Interviewer: A phenylalanine sits on a strand of this target, with leucines and charged side chains nearby. The target is an HTH LytTR-type domain-containing protein from an unclassified Flavihumibacter, possibly just one domain of it, and the binder is a nanobody.

Target: MSTPYYFYRNNGFLMQMHIDVIALLEVNKNYVRFFTKHGQVDIRTTLENALAQLPKNHFIQVHRSYAVPFNQIDRIGKDSLFIFADPNLEIPISRKYYKELLKHIKIIGPDLLEPDQTDENIEL

Starting nanobody: QVQLQESGGGLVQAGGSLRLSCAASGNIKNIFFMGWYRQAPGKEREFVAGIFVGGINYADSVKGRFTISRDNAKNTVYLQMNSLKPEDTAVYYCAAQKLGSTPLYWGQGTQVTVSS

Predicted structure:
């Protein structure tokens, strides 16, 4: 599957953005901040519009202000997640988005049908 | 509030080396950027090197001579400056930025003077 080429406006140029280097999206007022291994880029748009333009099913919104690529999700906790690109960052997950996140991931493990689950990473 | 404390500046002869340190303290959760800027007399403050989410970037003028690193356990960033030139003379400032925050946090600066 080919990935569309993406460009953004910067200093009188259209600059190419490679989608595979994006680690995190953050709402910053009227901008979405794209965190990449080459630095951050602020693009004047909404998170909703940015996600609509990015490849379908590569990114998921986890908070009103945050989206992450699926391949960056290292650990998912009750109220936050961590990304591979920077283990010091703890990205908040709101309850609305947590339920949606669980629908899009596959969980391998024992058949733990008891609701009194002791594994807190699964039960929230 | 993040507090940044630089150290390691001083006087050195051209061709010499210095190592700067910057320790972050206070509310240090979710710092996504730590880096170095410098300001020479009569000039604008300019980017030198920084650690971003998953990567490192250098100003062209210091590539190959300076190396930035971070000790996450100590919340400290280092700038190893090799092959120093008189043009590297400046006040060096540590900077940091947190998720959910727009302004950079700044240290007080440390003087680096490279003599001929």
């Amino acid at each position: 599957m080919s990935t569309p080429y993406y460009f953004y406006r910067n200093n009188g140029f259209l600059m190419q953005m490679h989608i595979d280097v994006i680690a995190l999206l953050e709402v910053n007022k009227n901008y979405v901040r794209f965190f990449t291994k080459h630095g951050q880029v602020d693009i004047r748009t909404t998170l909703e519009n940015a996600l609509a333009q990015l490849p379908k099913n590569h990114f998921i919104q986890v908070h009103r202000s945050y989206a992450v690529p699926f391949n960056q999700i290292d650990r998912i906790g009750k109220d936050s997640l961590f990304i591979f690109a920077d283990p010091n960052l703890e990205i908040p997950i709101s309850r609305k988005y947590y339920k949606e996140l669980l629908k899009h991931i596959k969980i391998i493990g024992p058949d733990l049908l008891e609701p009194d689950q002791t594994d807190e990473n699964i039960e929230l | 509030q993040v507090q940044l404390q630089e150290s390691g500046g001083g006087l050195v002869q051209a061709g010499g080396s210095l190592r700067l340190s910057c320790a972050a303290s206070g509310n240090i959760k979710n710092i996504f950027f730590m880096g170095w800027y410098r300001q020479a007399p009569g000039k604008e403050r300019e980017f030198v090197a920084g650690i971003f989410v998953g990567g490192i970037n250098y100003a062209d003028s210091v590539k190959g001579r300076f190396t930035i690193s971070r000790d996450n356990a100590k919340n400290t960033v280092y700038l190893q400056m090799n092959s120093l030139k008189p043009e590297d003379t400046a006040v060096y400032y540590c900077a940091a930025q947190k998720l959910g925050s727009t302004p950079l946090y700044w240290g007080q600066g440390t003087q680096v003077t490279v003599s001929s």

How do they meet?

Designer: That phenylalanine, F35, lies against the binder's F32 in CDR1, V53 in CDR2 and L99 in CDR3. Binder K29 forms a salt bridge with target E90, and the backbone of binder G100 hydrogen-bonds to target E26. Numbering is sequential along each chain, with no antibody scheme. All structures and effects on binding here are computed, not measured.

Interviewer: Each round mutates the parent, the best design so far. What does F32→I + G100→S do?

Designer: Predicted binding is far weaker. In the parent, F32 rests on target F35, Q40 and L89, while G100 bonds to target E26. The variant cannot be placed reliably, so its contacts offer no explanation.

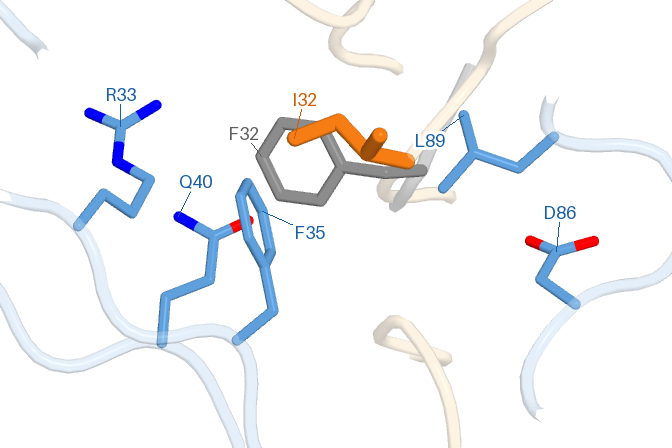
F32→I near target R33, F35, Q40 and L89, with the old side chain gray, the new one orange and target residues blue. Each close-up shows one of several predicted models, with close polar atoms joined by dashes; the description keeps to bonds found in a majority of the models.

Interviewer: And G55→R + S101→R, in CDR2 and CDR3?

Designer: That pair is expected to hurt. Both positions gain contact: R55 lies along target K37 and H38 and bonds to the K37 backbone, while R101 reaches target N28. However, binder K29 loses its salt bridge and other CDR1 contacts loosen, which may outweigh the gains.

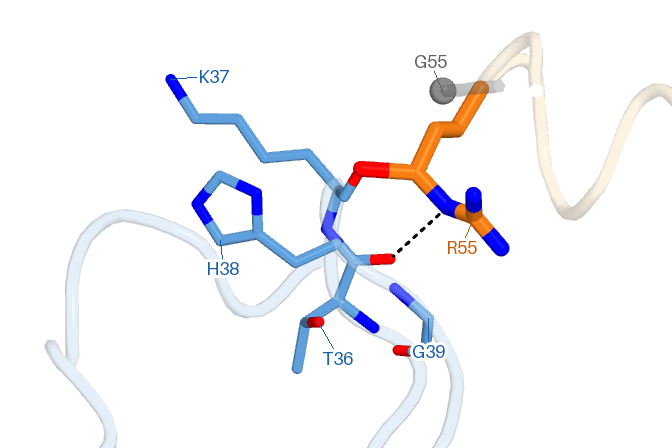
G55→R beside target T36, K37, H38 and G39.

Interviewer: What about F32→K + G100→Y?

Designer: It is computed to be strongly unfavorable, and no dependable pose emerges. A tyrosine may not fit where glycine brings the binder's backbone up to target E26, but the two mutations cannot be judged separately.

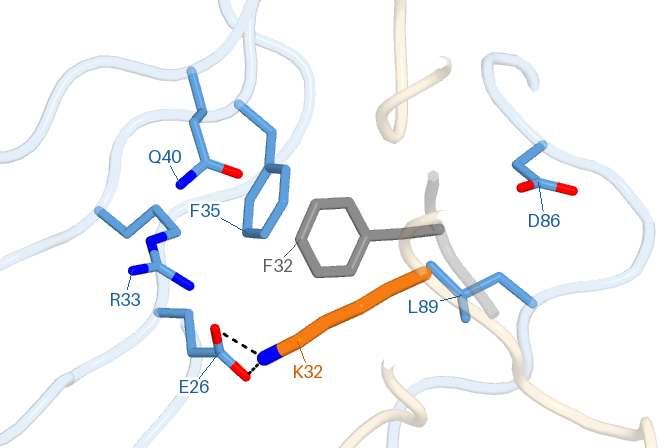
F32→K with target E26, R33, F35 and L89.

Interviewer: How does F52→L + G55→A fare, both in CDR2?

Designer: The modelled interface improves, and this becomes the parent. L52 keeps the ring's contacts with target G39 and Q40, while A55 settles against target K37, which glycine only grazed. Binder L99 also gains target Y66, and the G54 backbone bond shifts from target A85 to D86. Compact nonpolar groups may seat the loop better, though the credit belongs to the pair.

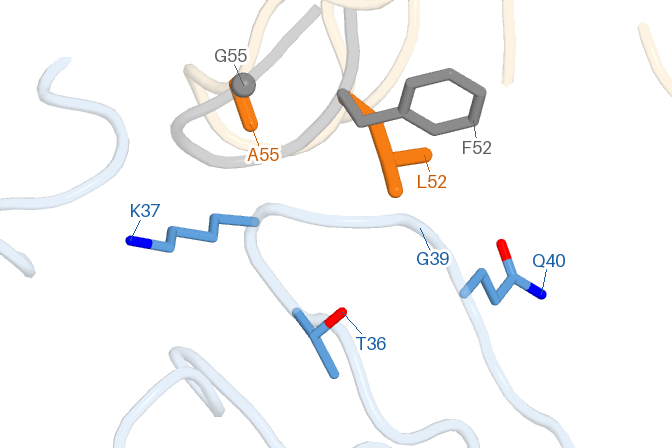
F52→L + G55→A facing target T36, K37, G39 and Q40.

Interviewer: What comes of N30→L + F32→Y in CDR1?

Designer: Predicted binding is weaker. Y32 retains target F35 and L89 and adds a hydrogen bond to target R33. L30 reaches target P92, but cannot replace the asparagine's bond to the target E90 backbone, and the binder's K29 salt bridge also goes. Those polar losses may be the cost.

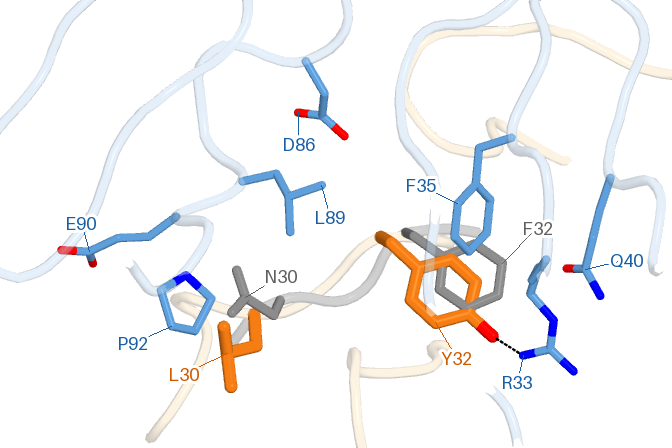
N30→L + F32→Y among target R33, F35, L89, E90 and P92.

Interviewer: And N30→T + A55→S?

Designer: Predicted binding is essentially unchanged, so the parent stays. T30 only skims target L89 and E90, giving up the backbone bond. S55 stays against target K37 and gains a bond to its backbone, so losses and gains may cancel.

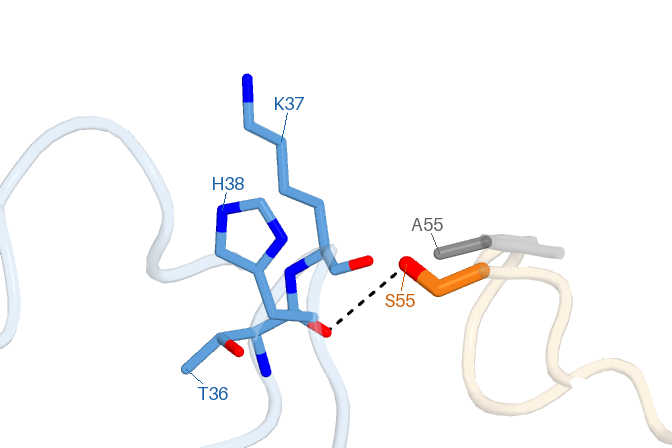
A55→S next to target T36, K37 and H38.

Interviewer: What happens with F32→D + S101→M?

Designer: The modelled interface deteriorates sharply, leaving no trustworthy pose. In the parent, F32 covers target F35 and L89, and the S101 backbone bonds to target R33. A short carboxylate plausibly suits that nonpolar patch poorly, especially near target E26, although methionine may contribute too.

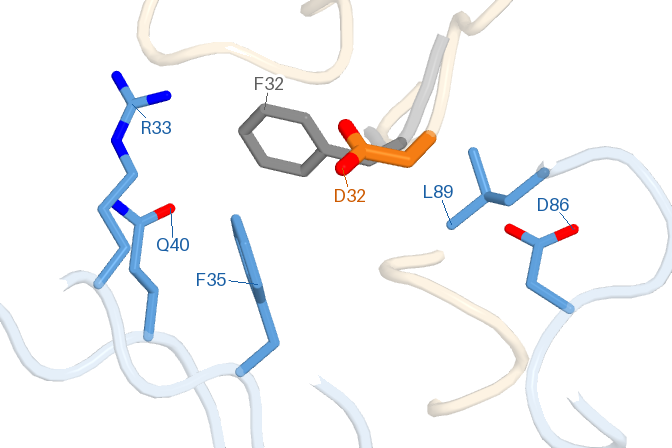
F32→D laid onto the parent's pose, with target R33, F35, Q40 and L89.

Interviewer: What of N30→G + V53→M?

Designer: It is expected to hurt badly. G30 loses the bond to target E90, while M53 meets the same target F35 and L89 as valine. Binder G54, A55 and N72 lose interactions with target D86, K37 and N88 respectively, suggesting that the longer side chain displaces CDR2.

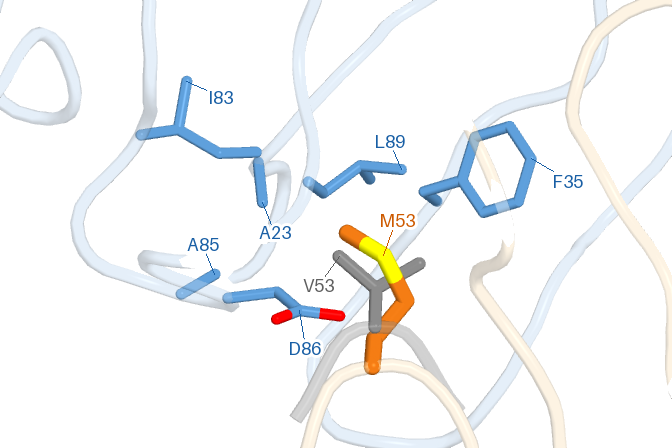
V53→M near target A23, F35, I83 and L89.

Interviewer: And the neighbors N30→E + I31→Y?

Designer: They are computed to be unfavorable. Y31, like the isoleucine, hardly reaches target L89. E30 drops the backbone bond to target E90, and the binder's K29 salt bridge disappears. Adding an acid near that target glutamate may be part of the trouble.

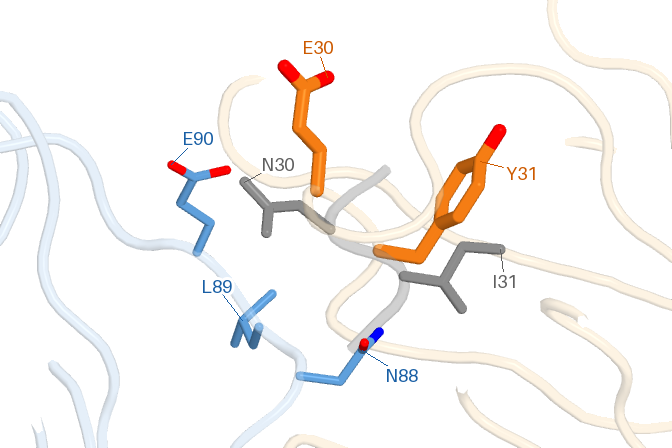
N30→E + I31→Y beside target N88, L89 and E90.

Interviewer: How about N30→I + L99→F?

Designer: Predicted binding is much weaker, with no reliable placement. The parent's L99 nestles among target L24, E26, F35, Y66 and L89, where a rigid ring might not fit. Isoleucine also lacks the amide that bonds to target E90, so the blame is uncertain.

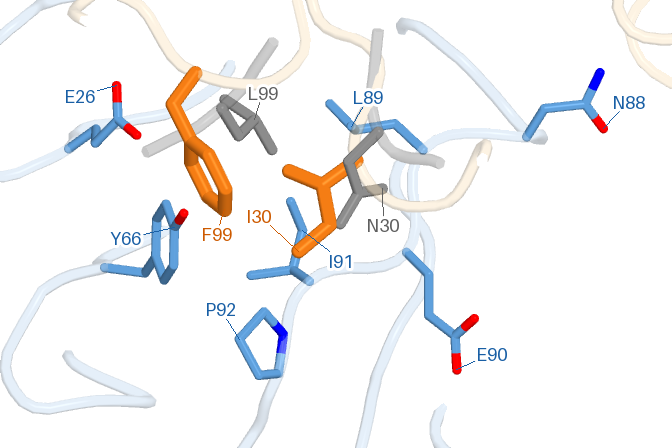
N30→I + L99→F with target E26, Y66, L89, E90 and I91.

Interviewer: What does V53→W + G100→Y give?

Designer: A large deterioration of the modelled interface. Valine fits against target F35 and L89, and glycine approaches target E26 through its backbone. Big rings could crowd either spot, but the variant's pose is too uncertain to show it.

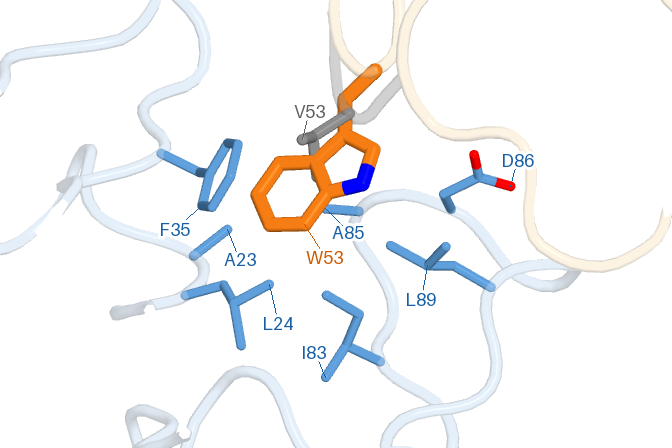
V53→W among target L24, F35, I83 and L89.

Interviewer: And I31→F + L99→T?

Designer: This is computed to be highly unfavorable. F31 remains marginal, while T99 merely brushes target E26 and Y66, abandoning the leucine's contacts with target L24, F35 and L89. Binder F32 picks up target L24 and Y66, but the small, polar threonine probably leaves the patch underfilled.

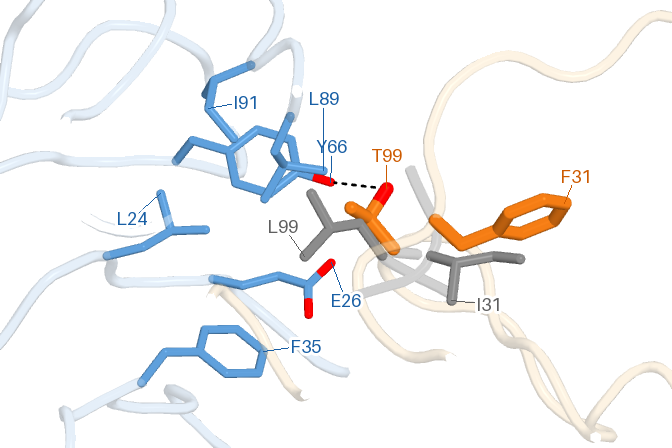
I31→F + L99→T near target L24, E26, F35, Y66 and L89.

Interviewer: What about N57→L + P103→D, in CDR2 and CDR3?

Designer: The pair is expected to help, and both mutations join the parent. L57 lies against target H38 and G39, whereas asparagine only grazed that loop. Binder R70, in the framework, gains a salt bridge with target D86, though weaker variants have that too. Position 103 has no lasting contact before or after, so leucine offers the more direct explanation, but an indirect effect of aspartate is possible.

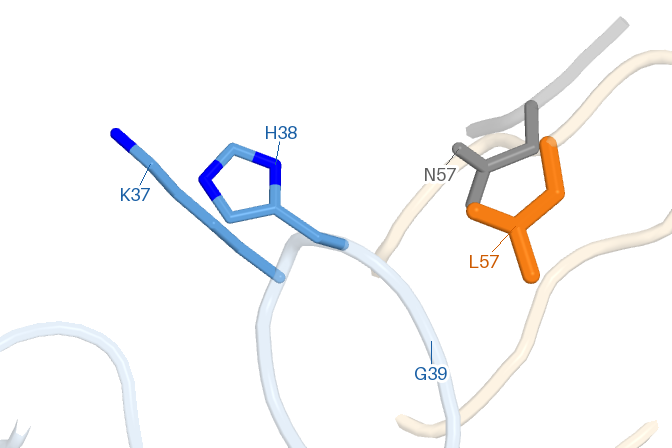
N57→L beside target K37, H38 and G39.

Interviewer: How does F32→K + T102→D turn out?

Designer: Predicted binding is stronger, making this the new parent. K32 keeps the ring's contacts with target F35 and L89, presumably through its carbon chain, and forms a salt bridge with target E26. It also comes close to the like charge of target R33. In CDR3, D102 replaces a loosely engaged threonine and pairs with that arginine, perhaps easing the repulsion. Binder N30 loses its bond to target E90, while binder K29 gains a backbone bond there.

The same lysine appears in the much weaker variant with G100→Y. Both the partner mutation and the parent differ here, so a poor pair need not condemn each member.

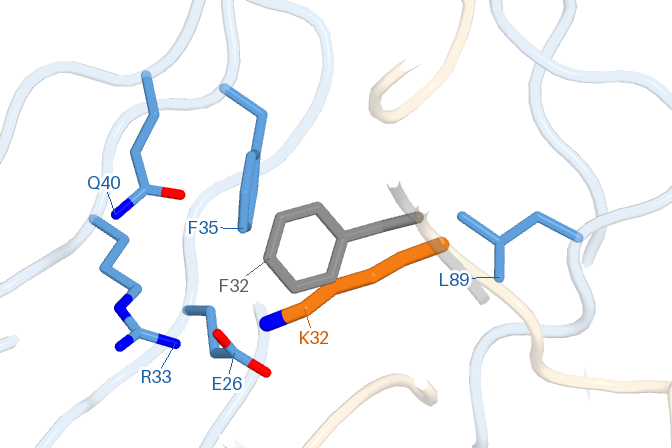
F32→K among target E26, R33, F35, Q40 and L89.

Interviewer: And A55→V + D102→G?

Designer: The modelled interface deteriorates greatly. V55 touches target K37 as alanine does, but G102 loses the salt bridge with target R33. That loss is the likelier cause, since it would leave binder K32 beside an uncompensated positive charge, although valine is not cleared.

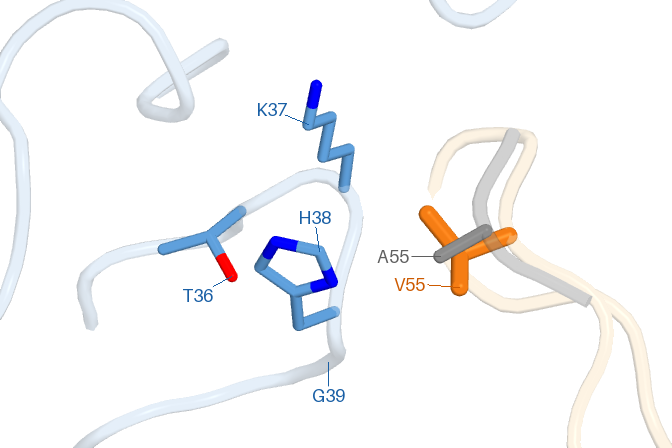
A55→V next to target T36, K37, H38 and G39.

Interviewer: What does I28→T + L104→N do?

Designer: Predicted binding holds about level, and the parent is kept. These positions, in CDR1 and CDR3, make no persistent target contact before or after, which probably explains their tolerance of polar side chains.

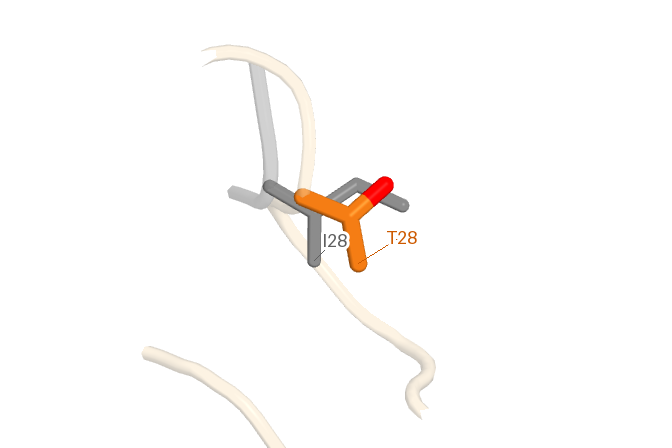
I28→T, with no target residue close enough to be drawn.

Interviewer: Which design is best overall?

Designer: The one carrying F32→K + F52→L + G55→A + N57→L + T102→D + P103→D. Its predicted binding is far stronger than the starting nanobody's, and its interface is modelled with confidence.

Final nanobody: QVQLQESGGGLVQAGGSLRLSCAASGNIKNIKFMGWYRQAPGKEREFVAGILVGAILYADSVKGRFTISRDNAKNTVYLQMNSLKPEDTAVYYCAAQKLGSDDLYWGQGTQVTVSS

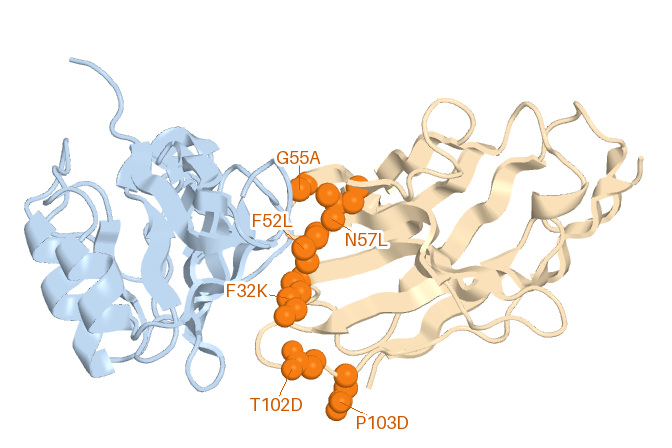
The final complex, with the target pale blue, the binder pale orange and side chains that differ from the start as orange spheres.

Interviewer: So what does this target want from a binder?

Designer: The predictions favor a nonpolar center with matched charges around it. Binder V53 covers target F35 and L89, and binder L99 meets target Y66, L89 and I91. Binder position 32 suits a side chain that covers the same center, with lysine also reaching target E26 when accompanied by D102 opposite target R33. Along the target's K37 to Q40 stretch, they favor leucines at binder 52 and 57 and a small residue at 55. The backbones of binder K29, G54 and G100 bond to target E90, D86 and E26, supported by framework R70 at target D86 and framework N72 and N75 at target N88.

Because the mutations come in pairs, the cautions are inferences. On the binder, the predictions argue against enlarging V53, replacing G100, exchanging L99 for a ring or a small polar group, placing an acid at 30 or 32, and removing D102 while K32 is present.